Changing a minibinder against a bacterial MBL fold metallo-hydrolase

Target sequence: MKTATRPLIHRLVVGPLQANCYVAACPRTREAAIVDPGGDADRIAARVLEEGLRPRCIVNTHAHPDHAGANAALKARFGVPVLMHRAEAAMLRHAEPLLQRLGLPFEPPPPPDALLEDGDAIAPGEIVFRVVHTPGHSPGGICLLHDLSSPPILLSGDTLFAGSVGRTDLPGGSQEALEASIRDRILPLPDETLLLPGHGPETTLGRERNSNPYLRL

Starting binder sequence: MKMYKEALEIINKEFGDIDVDNTEFDLPDEVEDIYIDFAFYNVIIFYKAYKDKKEFLEPFLEKLKELSKR

A model of the two together, with the target as the first chain:
């Protein structure tokens, strides 16, 4: 049986809130997606260049500032589109006039260049990630699923962490939605699925199914 | 409590420049509360990230005073 090309995943812990940025690359073409560049744009860009990668897009699992804070700088540096789910883009668009008036000393995320929907594909080179809409932490939160090689890889954003789940008490959050997202979209995946979360260490779905206290229902 | 009041309380605890109880913010009438709360969630996250580096916060405090009616 011929095995599909497996992504090379580079993890950088970025910004003062230590969010995980993932650079997911095709080993054959060197094409890459930059996922959740939350800060430290120069360090992310240096890693991309050091690894000889060709970014094709920036993807945000959601638009919270610790996941999108380097979007503008990296879009300008690499000339690539920013992608996020339409519901998350709507939060940014409606808040943008007040965000601009507040004058925070970081560059606000630019409007996305394309809107994602559940089931969409992000395919740098020969690797494929499917968009899985997982609202709850935010209204447009997504995971990115690669299941064409073994074990599957899930970039889970702030939906599921090692030993925890995303908080749901922020604007647009919903505990009911998060529980449904995890139950219906994540828990059906194989136990060996590698979970790469938006914060903290990697884990597997099997470990979280057995020991994550927030999954004991 | 709306998130803009929570943000002001957090900031005022550190800087003391804002009278939270007597400050009215010039908030856009056309923006729904959820998006105002989202904007001020960004304020809370920014403050938490940089609370020990006051030079990053000073231009932001000036903008808050400009939005204040006091």

All structures and effects on binding here are computed predictions, and none has been tested by experiment.

Design 1. The predicted verdict on changing the binder's Phe38 to Tyr and Ala49 to Ser is greatly reduced binding. In the baseline, for now the starting binder, both sit on helix 2: Phe38 lies against the target's Met91, Leu92 and Ala95, and Ala49 against its Pro16. The changed binder has no reliable placement on the target. Each change brings a hydroxyl to a nonpolar contact, where shedding water may be costly, but their effects cannot be separated. Neither is kept.

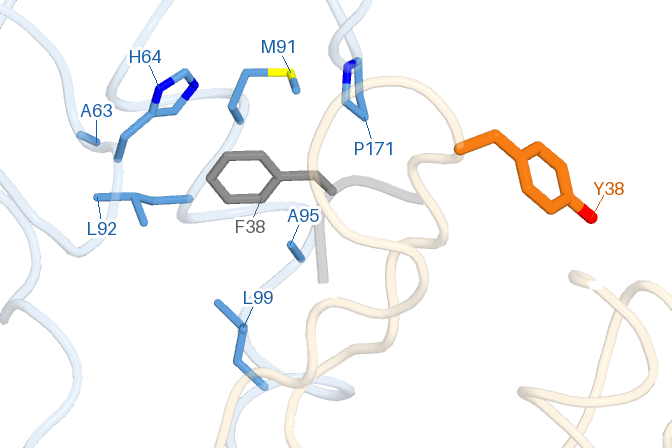
Phe38 to Tyr, laid onto the baseline pose near target Met91, Leu92 and Ala95, with the old side chain gray, the new one orange and target residues blue. These views use one predicted model apiece and draw its polar contacts as dashes; the text follows the consensus of the predictions, so the two can differ.

Design 2. With Phe38 to Met and Ile45 to His, predicted binding comes out weaker than for the baseline. Ile45, also on helix 2, rests on the target's Leu17 and Pro65. The model cannot settle on a pose, so the new contacts are unknown. Met gives up the flat ring at 38 and His brings polar atoms to a greasy spot at 45; either could be responsible. Both are dropped.

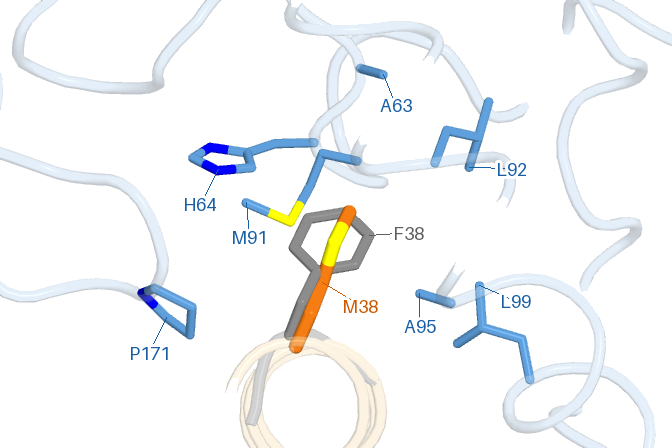
Phe38 to Met, with target Met91, Leu92 and Ala95.

Design 3. Flagging Asp37 to Trp, which is expected to bind far more loosely than the baseline. Asp37 on helix 2 touches the target's Pro171. Although tryptophan often stacks well on proline, this design yields no trustworthy complex. The large ring may not fit beside that target loop, or the lost charge may matter. Asp37 stays.

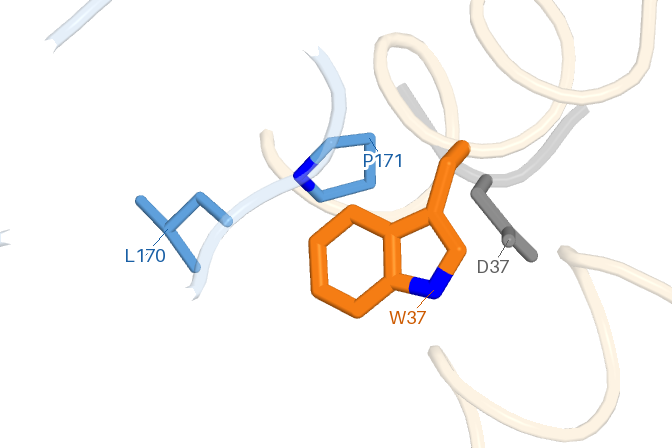
Asp37 to Trp, with target Leu170 and Pro171.

Design 4. The modeled verdict on Phe38 to Tyr with Ala39 to Ile is reduced binding. Ala39, next to the ring on helix 2, fits against the target's Leu98 and Leu99. Again the binder's position is uncertain. A branched side chain could crowd those leucines, and the Tyr38 hydroxyl remains a suspect, though it has not been tested alone. The baseline stands.

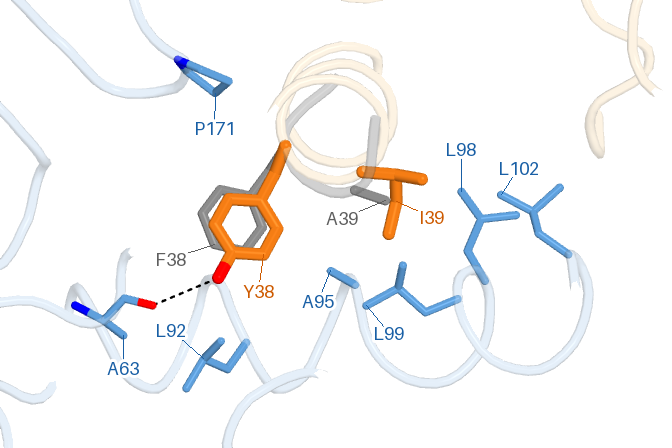
Phe38 to Tyr and Ala39 to Ile, with target Leu92, Ala95, Leu98 and Leu99.

Design 5. With Tyr35 to Asn and Lys63 to Trp, computed binding comes out much weaker than for the baseline. Tyr35 on helix 2 covers the target's Met91, His94 and Ala95, while Lys63 on helix 3 leans on its Leu102. No dependable pose emerges. The small, polar Asn would probably leave that stretch of target helix uncovered, but the bulk of Trp63 may contribute as well. Both changes are discarded.

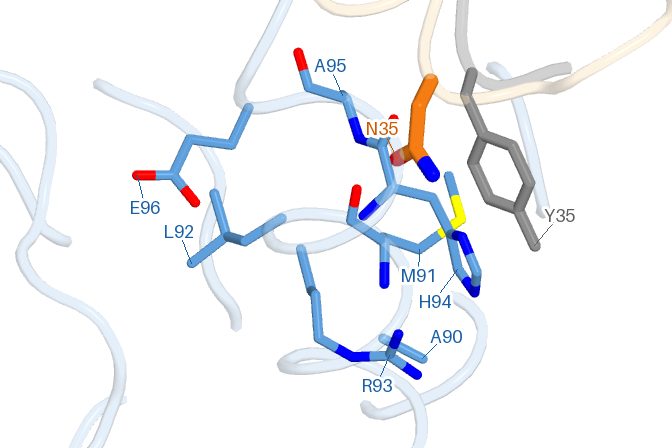
Tyr35 to Asn, laid onto the baseline pose near target Met91, His94 and Ala95.

Design 6. Flagging Ile45 to Met, predicted to bind more tightly than the baseline. Met45 keeps the contacts with target Leu17 and Pro65 and extends to Asp66. Elsewhere, the binder's Phe38 picks up target Pro171, and its Lys2 on helix 1 forms a salt bridge with target Asp169, though close to the like-charged Arg167. Unlike the His tried earlier, Met stays nonpolar, and its longer, flexible chain plausibly fits this patch better than Ile. This becomes the baseline.

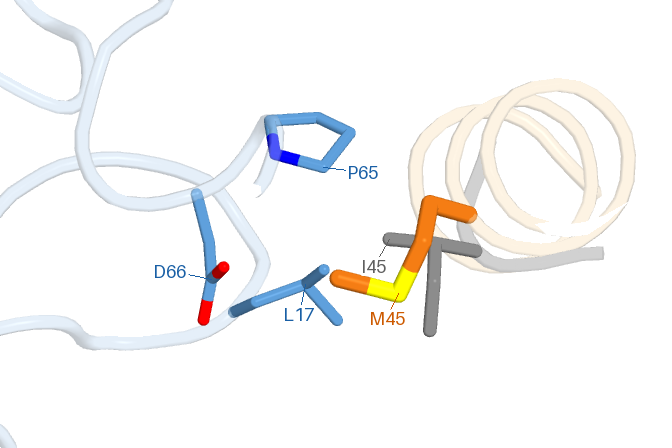
Ile45 to Met, with target Leu17, Pro65 and Asp66.

Design 7. The predicted verdict on Phe40 to Met is reduced binding. At this helix 2 position, both side chains touch the target's Leu102, so the contacts do not explain the loss. A rigid ring may simply hold against the leucine better than a flexible chain does. Phe40 is retained.

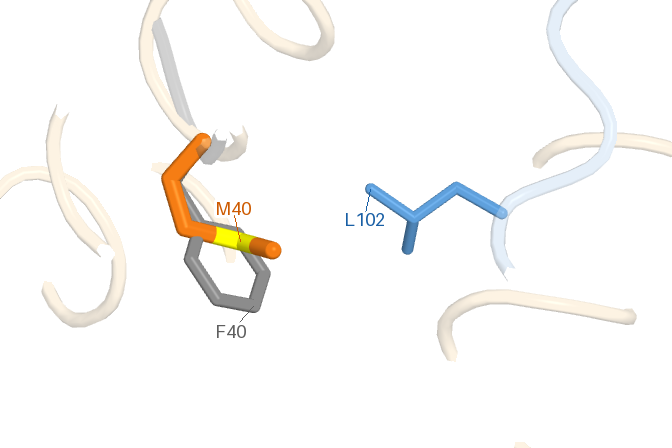
Phe40 to Met, with target Leu102.

Design 8. With Ala39 to Pro, modeled binding comes out far weaker than for the baseline. Ala39 currently sits against the target's Leu98, and with Pro the model finds no convincing complex. Proline lacks the backbone NH that a helix needs, so it likely distorts helix 2 in the middle of the binding face. Ala39 stays.

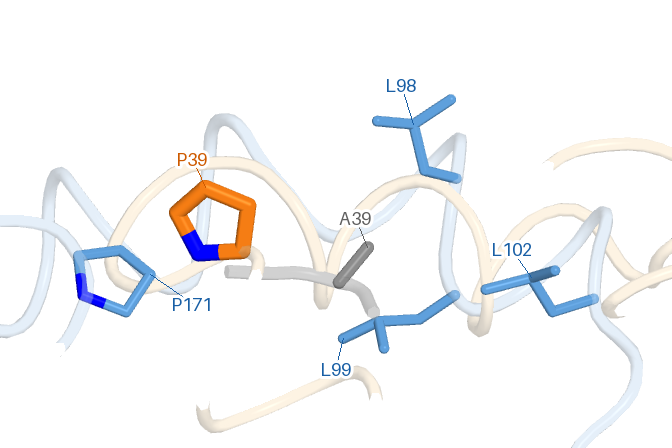
Ala39 to Pro, laid onto the baseline pose near target Leu98, Leu99 and Leu102.

Design 9. Flagging Pro28 to Glu with Phe60 to Ile, a pair expected to bind more loosely than the baseline. Pro28, in the loop before helix 2, touches the target's Leu98 and Arg101; Glu28 makes no lasting contact despite that arginine's opposite charge. On helix 3, Ile60 meets target Leu104 as Phe did. The binder's Asp26 loses its salt bridge to Arg101, and its Leu67 leaves Arg101 and Leu102. New contacts from binder Ile34 to target Gly172 and binder Ala39 to target Leu99 apparently do not compensate. Neither change is kept, and neither can be singled out.

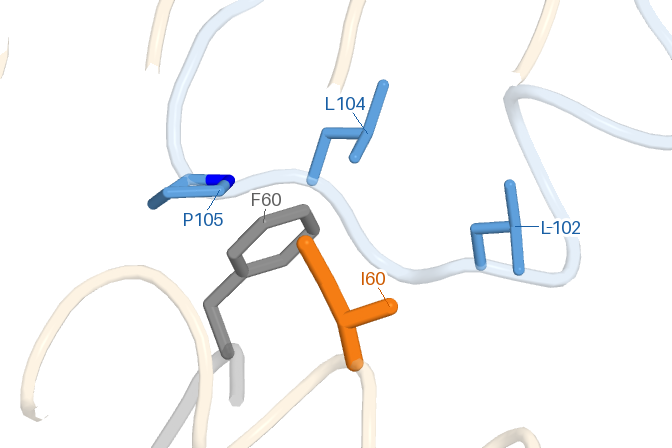
Phe60 to Ile, with target Leu102, Leu104 and Pro105.

Design 10. The computed verdict on Ile34 to Met is reduced binding. Ile34, early in helix 2, spans the target's Met91 and Pro171, whereas Met34 touches only Met91. The branched shape seems better suited to reaching both the target helix and the loop. Ile34 remains.

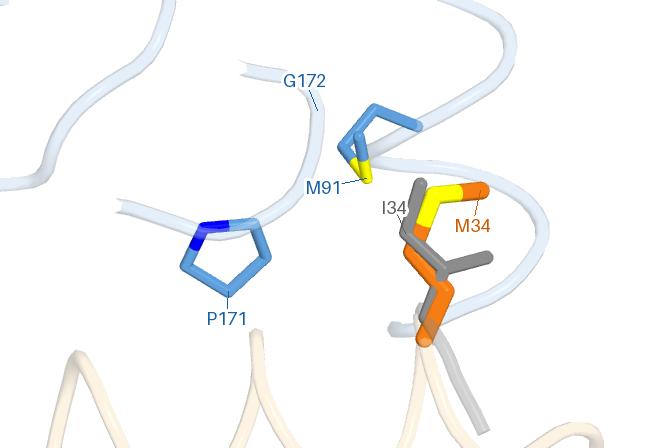
Ile34 to Met, with target Met91, Pro171 and Gly172.

Design 11. With Ile36 to Val and Asn42 to Gln, predicted binding comes out weaker than for the baseline. Both lie on helix 2. Val36 still touches the target's Leu98, Gln42 still touches its Pro65 and Leu99, and the binder's Ala39 gains Leu99. These contacts offer no clear cause. Val has less surface to bury, and Gln leaves a polar amide in nonpolar surroundings without finding a new partner. Both are dropped.

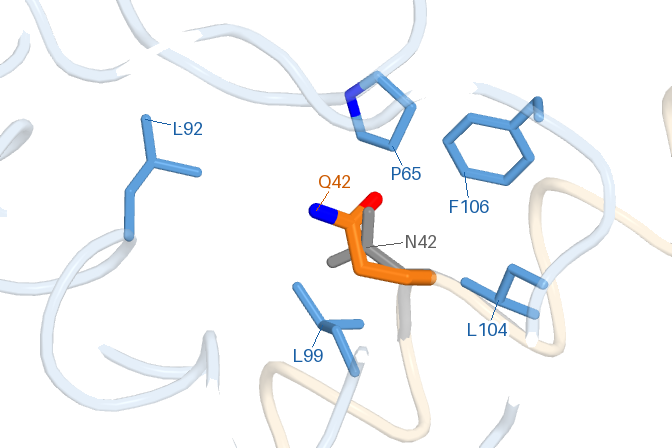
Asn42 to Gln, with target Pro65, Leu99, Leu104 and Phe106.

Design 12. Flagging Asp26 to Glu, whose modeled binding is about indistinguishable from the baseline. Either acid at this loop position makes a backbone hydrogen bond and a salt bridge with the target's Arg101. The loop and the long arginine can presumably absorb an extra methylene. With nothing gained, Asp26 stays.

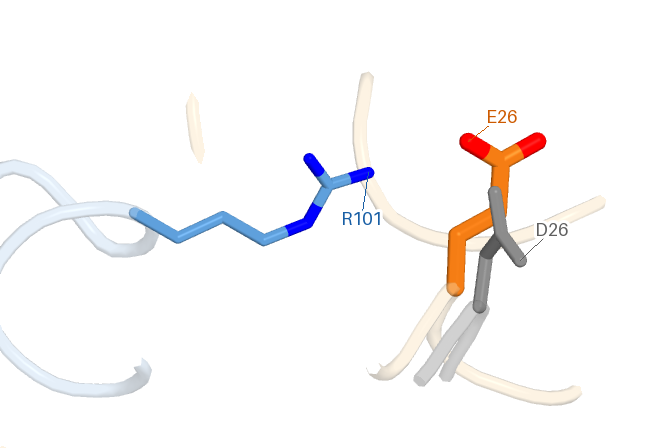
Asp26 to Glu, with target Arg101.

Design 13. The predicted verdict on Asn42 to Tyr is improved binding. Tyr42 keeps the target's Pro65 and Leu99, adds Leu104, Phe106 and Pro109, and hydrogen bonds to the backbone of target Ala63. The ring appears to fill a nonpolar pocket that neither Asn nor Gln fills, with a partner available for its hydroxyl. Around it, the binder's Phe38 trades target Pro171 for Ala63, its Ala39 gains Leu99, and its Tyr50 gains Pro16. The new baseline carries Tyr42 and Met45.

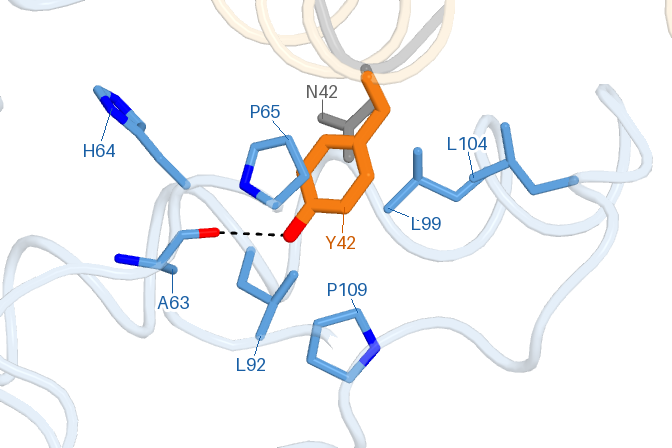
Asn42 to Tyr, with target Ala63, Pro65, Leu99, Leu104 and Pro109.

Design 14. With Phe60 to Leu, computed binding comes out about equal to the baseline. Phe60 rests on the target's Leu104, while Leu60 only grazes Leu102 and Leu104. Since the lighter contact has no evident cost, the ring probably contributes little here. The change is not carried forward.

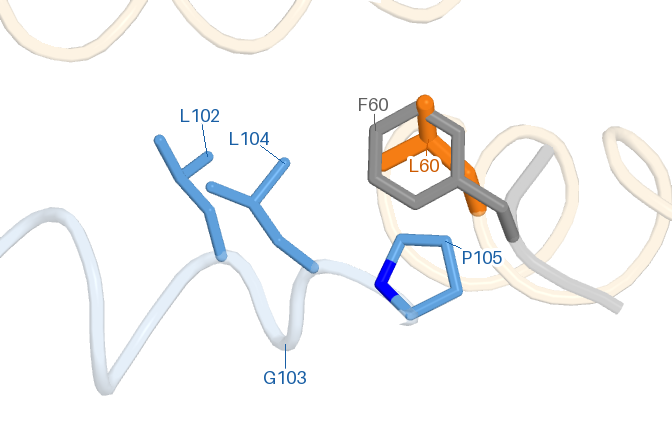
Phe60 to Leu, with target Leu102, Gly103, Leu104 and Pro105.

Design 15. Flagging Lys2 to Tyr with Ile34 to Ser, predicted to bind far more loosely than the baseline. Lys2 pairs with the target's Asp169 near Arg167, and Ile34 links its Met91 and Pro171. The new binder cannot be placed with confidence. Tyr cannot make the salt bridge, and Ser is probably too small and polar to stand in for Ile. That fits the loss seen with Met34, but the share due to each change is unknown. Both are rejected.

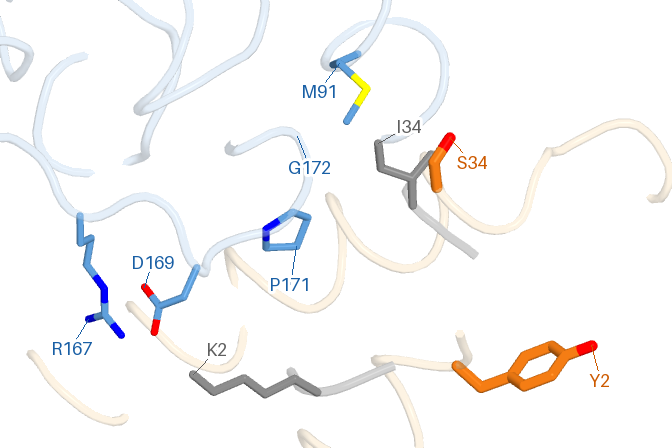
Ile34 to Ser and Lys2 to Tyr, with target Met91, Arg167, Asp169 and Pro171.

Design 16. The modeled verdict on Leu64 to Tyr is reduced binding. Both side chains at this helix 3 position only brush the target's Leu102. The binder's Phe40 even gains target Leu98, and its Lys63 gains Gly103, so the contacts leave the result unexplained. The larger ring might disturb the binder's own packing. Leu64 stays.

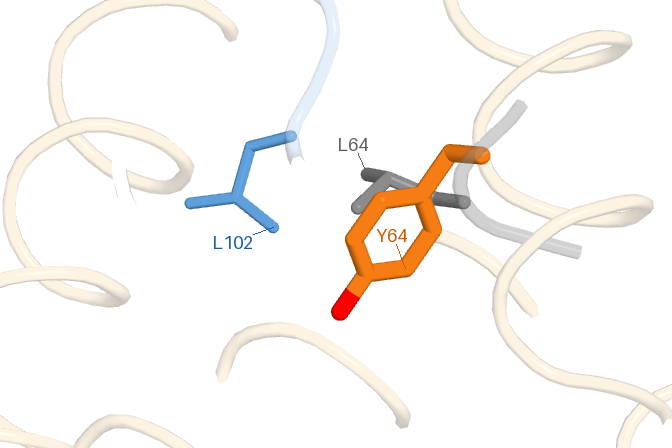
Leu64 to Tyr, with target Leu102.

Design 17. With Pro28 to Leu and Phe60 to Trp, predicted binding comes out weaker than for the baseline. Pro28 lies against the target's Leu98, which Leu28 hardly reaches. Trp60 keeps target Leu104 and adds Pro105, to no net benefit. Both designs that replace Pro28 fare worse, suggesting that its ring helps shape the loop, but both also alter position 60. The baseline is unchanged.

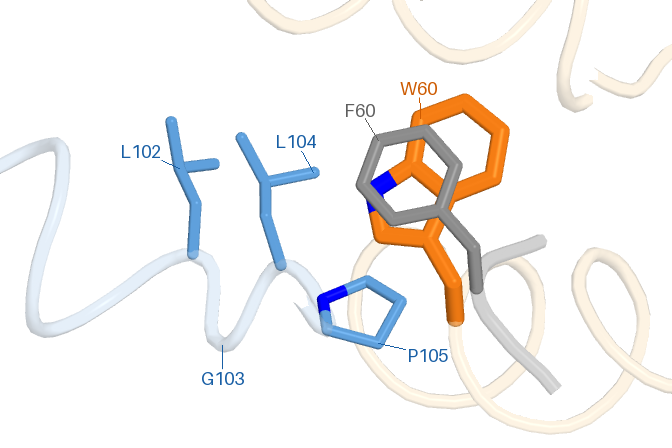
Phe60 to Trp, with target Leu102, Gly103, Leu104 and Pro105.

Design 18. Flagging Phe46 to Val with Phe60 to Leu, expected to bind more tightly than the baseline. Val46 on helix 2 keeps the target's Pro105 and Phe106. Leu60 moves from target Leu104 to Gly103, where the two backbones form a hydrogen bond. The binder's Leu27 and Phe40 gain target Leu98 and its Tyr50 gains Pro105, while its Ile36 loses Leu98 and its Phe40 and Leu67 lose Leu102. Leu60 alone made no difference on this baseline, so the gain points to Val46 or to the pairing. Less bulk may let the target loop settle closer. Both changes are kept.

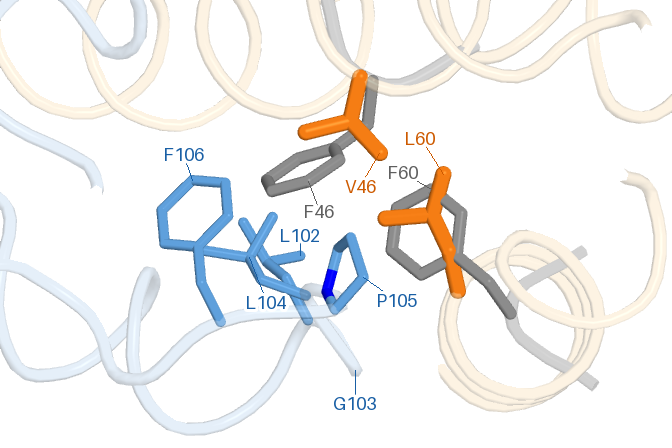
Phe46 to Val and Phe60 to Leu, with target Gly103, Leu104, Pro105 and Phe106.

Design 18 is the best overall, combining Asn42 to Tyr, Ile45 to Met, Phe46 to Val and Phe60 to Leu. Its interface is modeled with confidence, and it is predicted to bind far better than the starting binder.

Final binder sequence: MKMYKEALEIINKEFGDIDVDNTEFDLPDEVEDIYIDFAFYYVIMVYKAYKDKKEFLEPLLEKLKELSKR

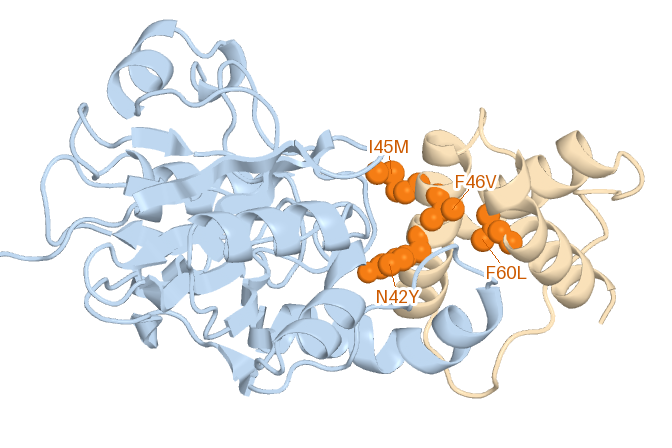
The final complex, with the target pale blue, the binder pale orange and the side chains that differ from the start as orange spheres.

For this target, the predictions favor an unbroken, largely nonpolar face on the binder's helix 2. Position 42 does best with Tyr, whose ring sits among target Pro65, Leu99, Leu104, Phe106 and Pro109 and which hydrogen bonds to the backbone of target Ala63. Position 45 favors flexible, nonpolar Met against target Leu17 and Pro65. A compact Val at 46, together with Leu at 60, suits the target loop from Gly103 to Phe106.

The rest of the face is best preserved: branched Ile34 between target Met91 and Pro171, Asp37 beside Pro171, and small Ala39 and aromatic Phe40 along the target's leucine-rich helix. The binder's Tyr35 and Phe38 over target Met91, its loop Pro28 and its Lys2 opposite target Asp169 also look worth keeping, though each was changed only alongside another residue.

The predictions argue against proline at 39, tryptophan at 37, tyrosine at 64 and methionine at 34 or 40. More tentatively, they disfavor polar groups on nonpolar patches unless a hydrogen-bond partner is within reach.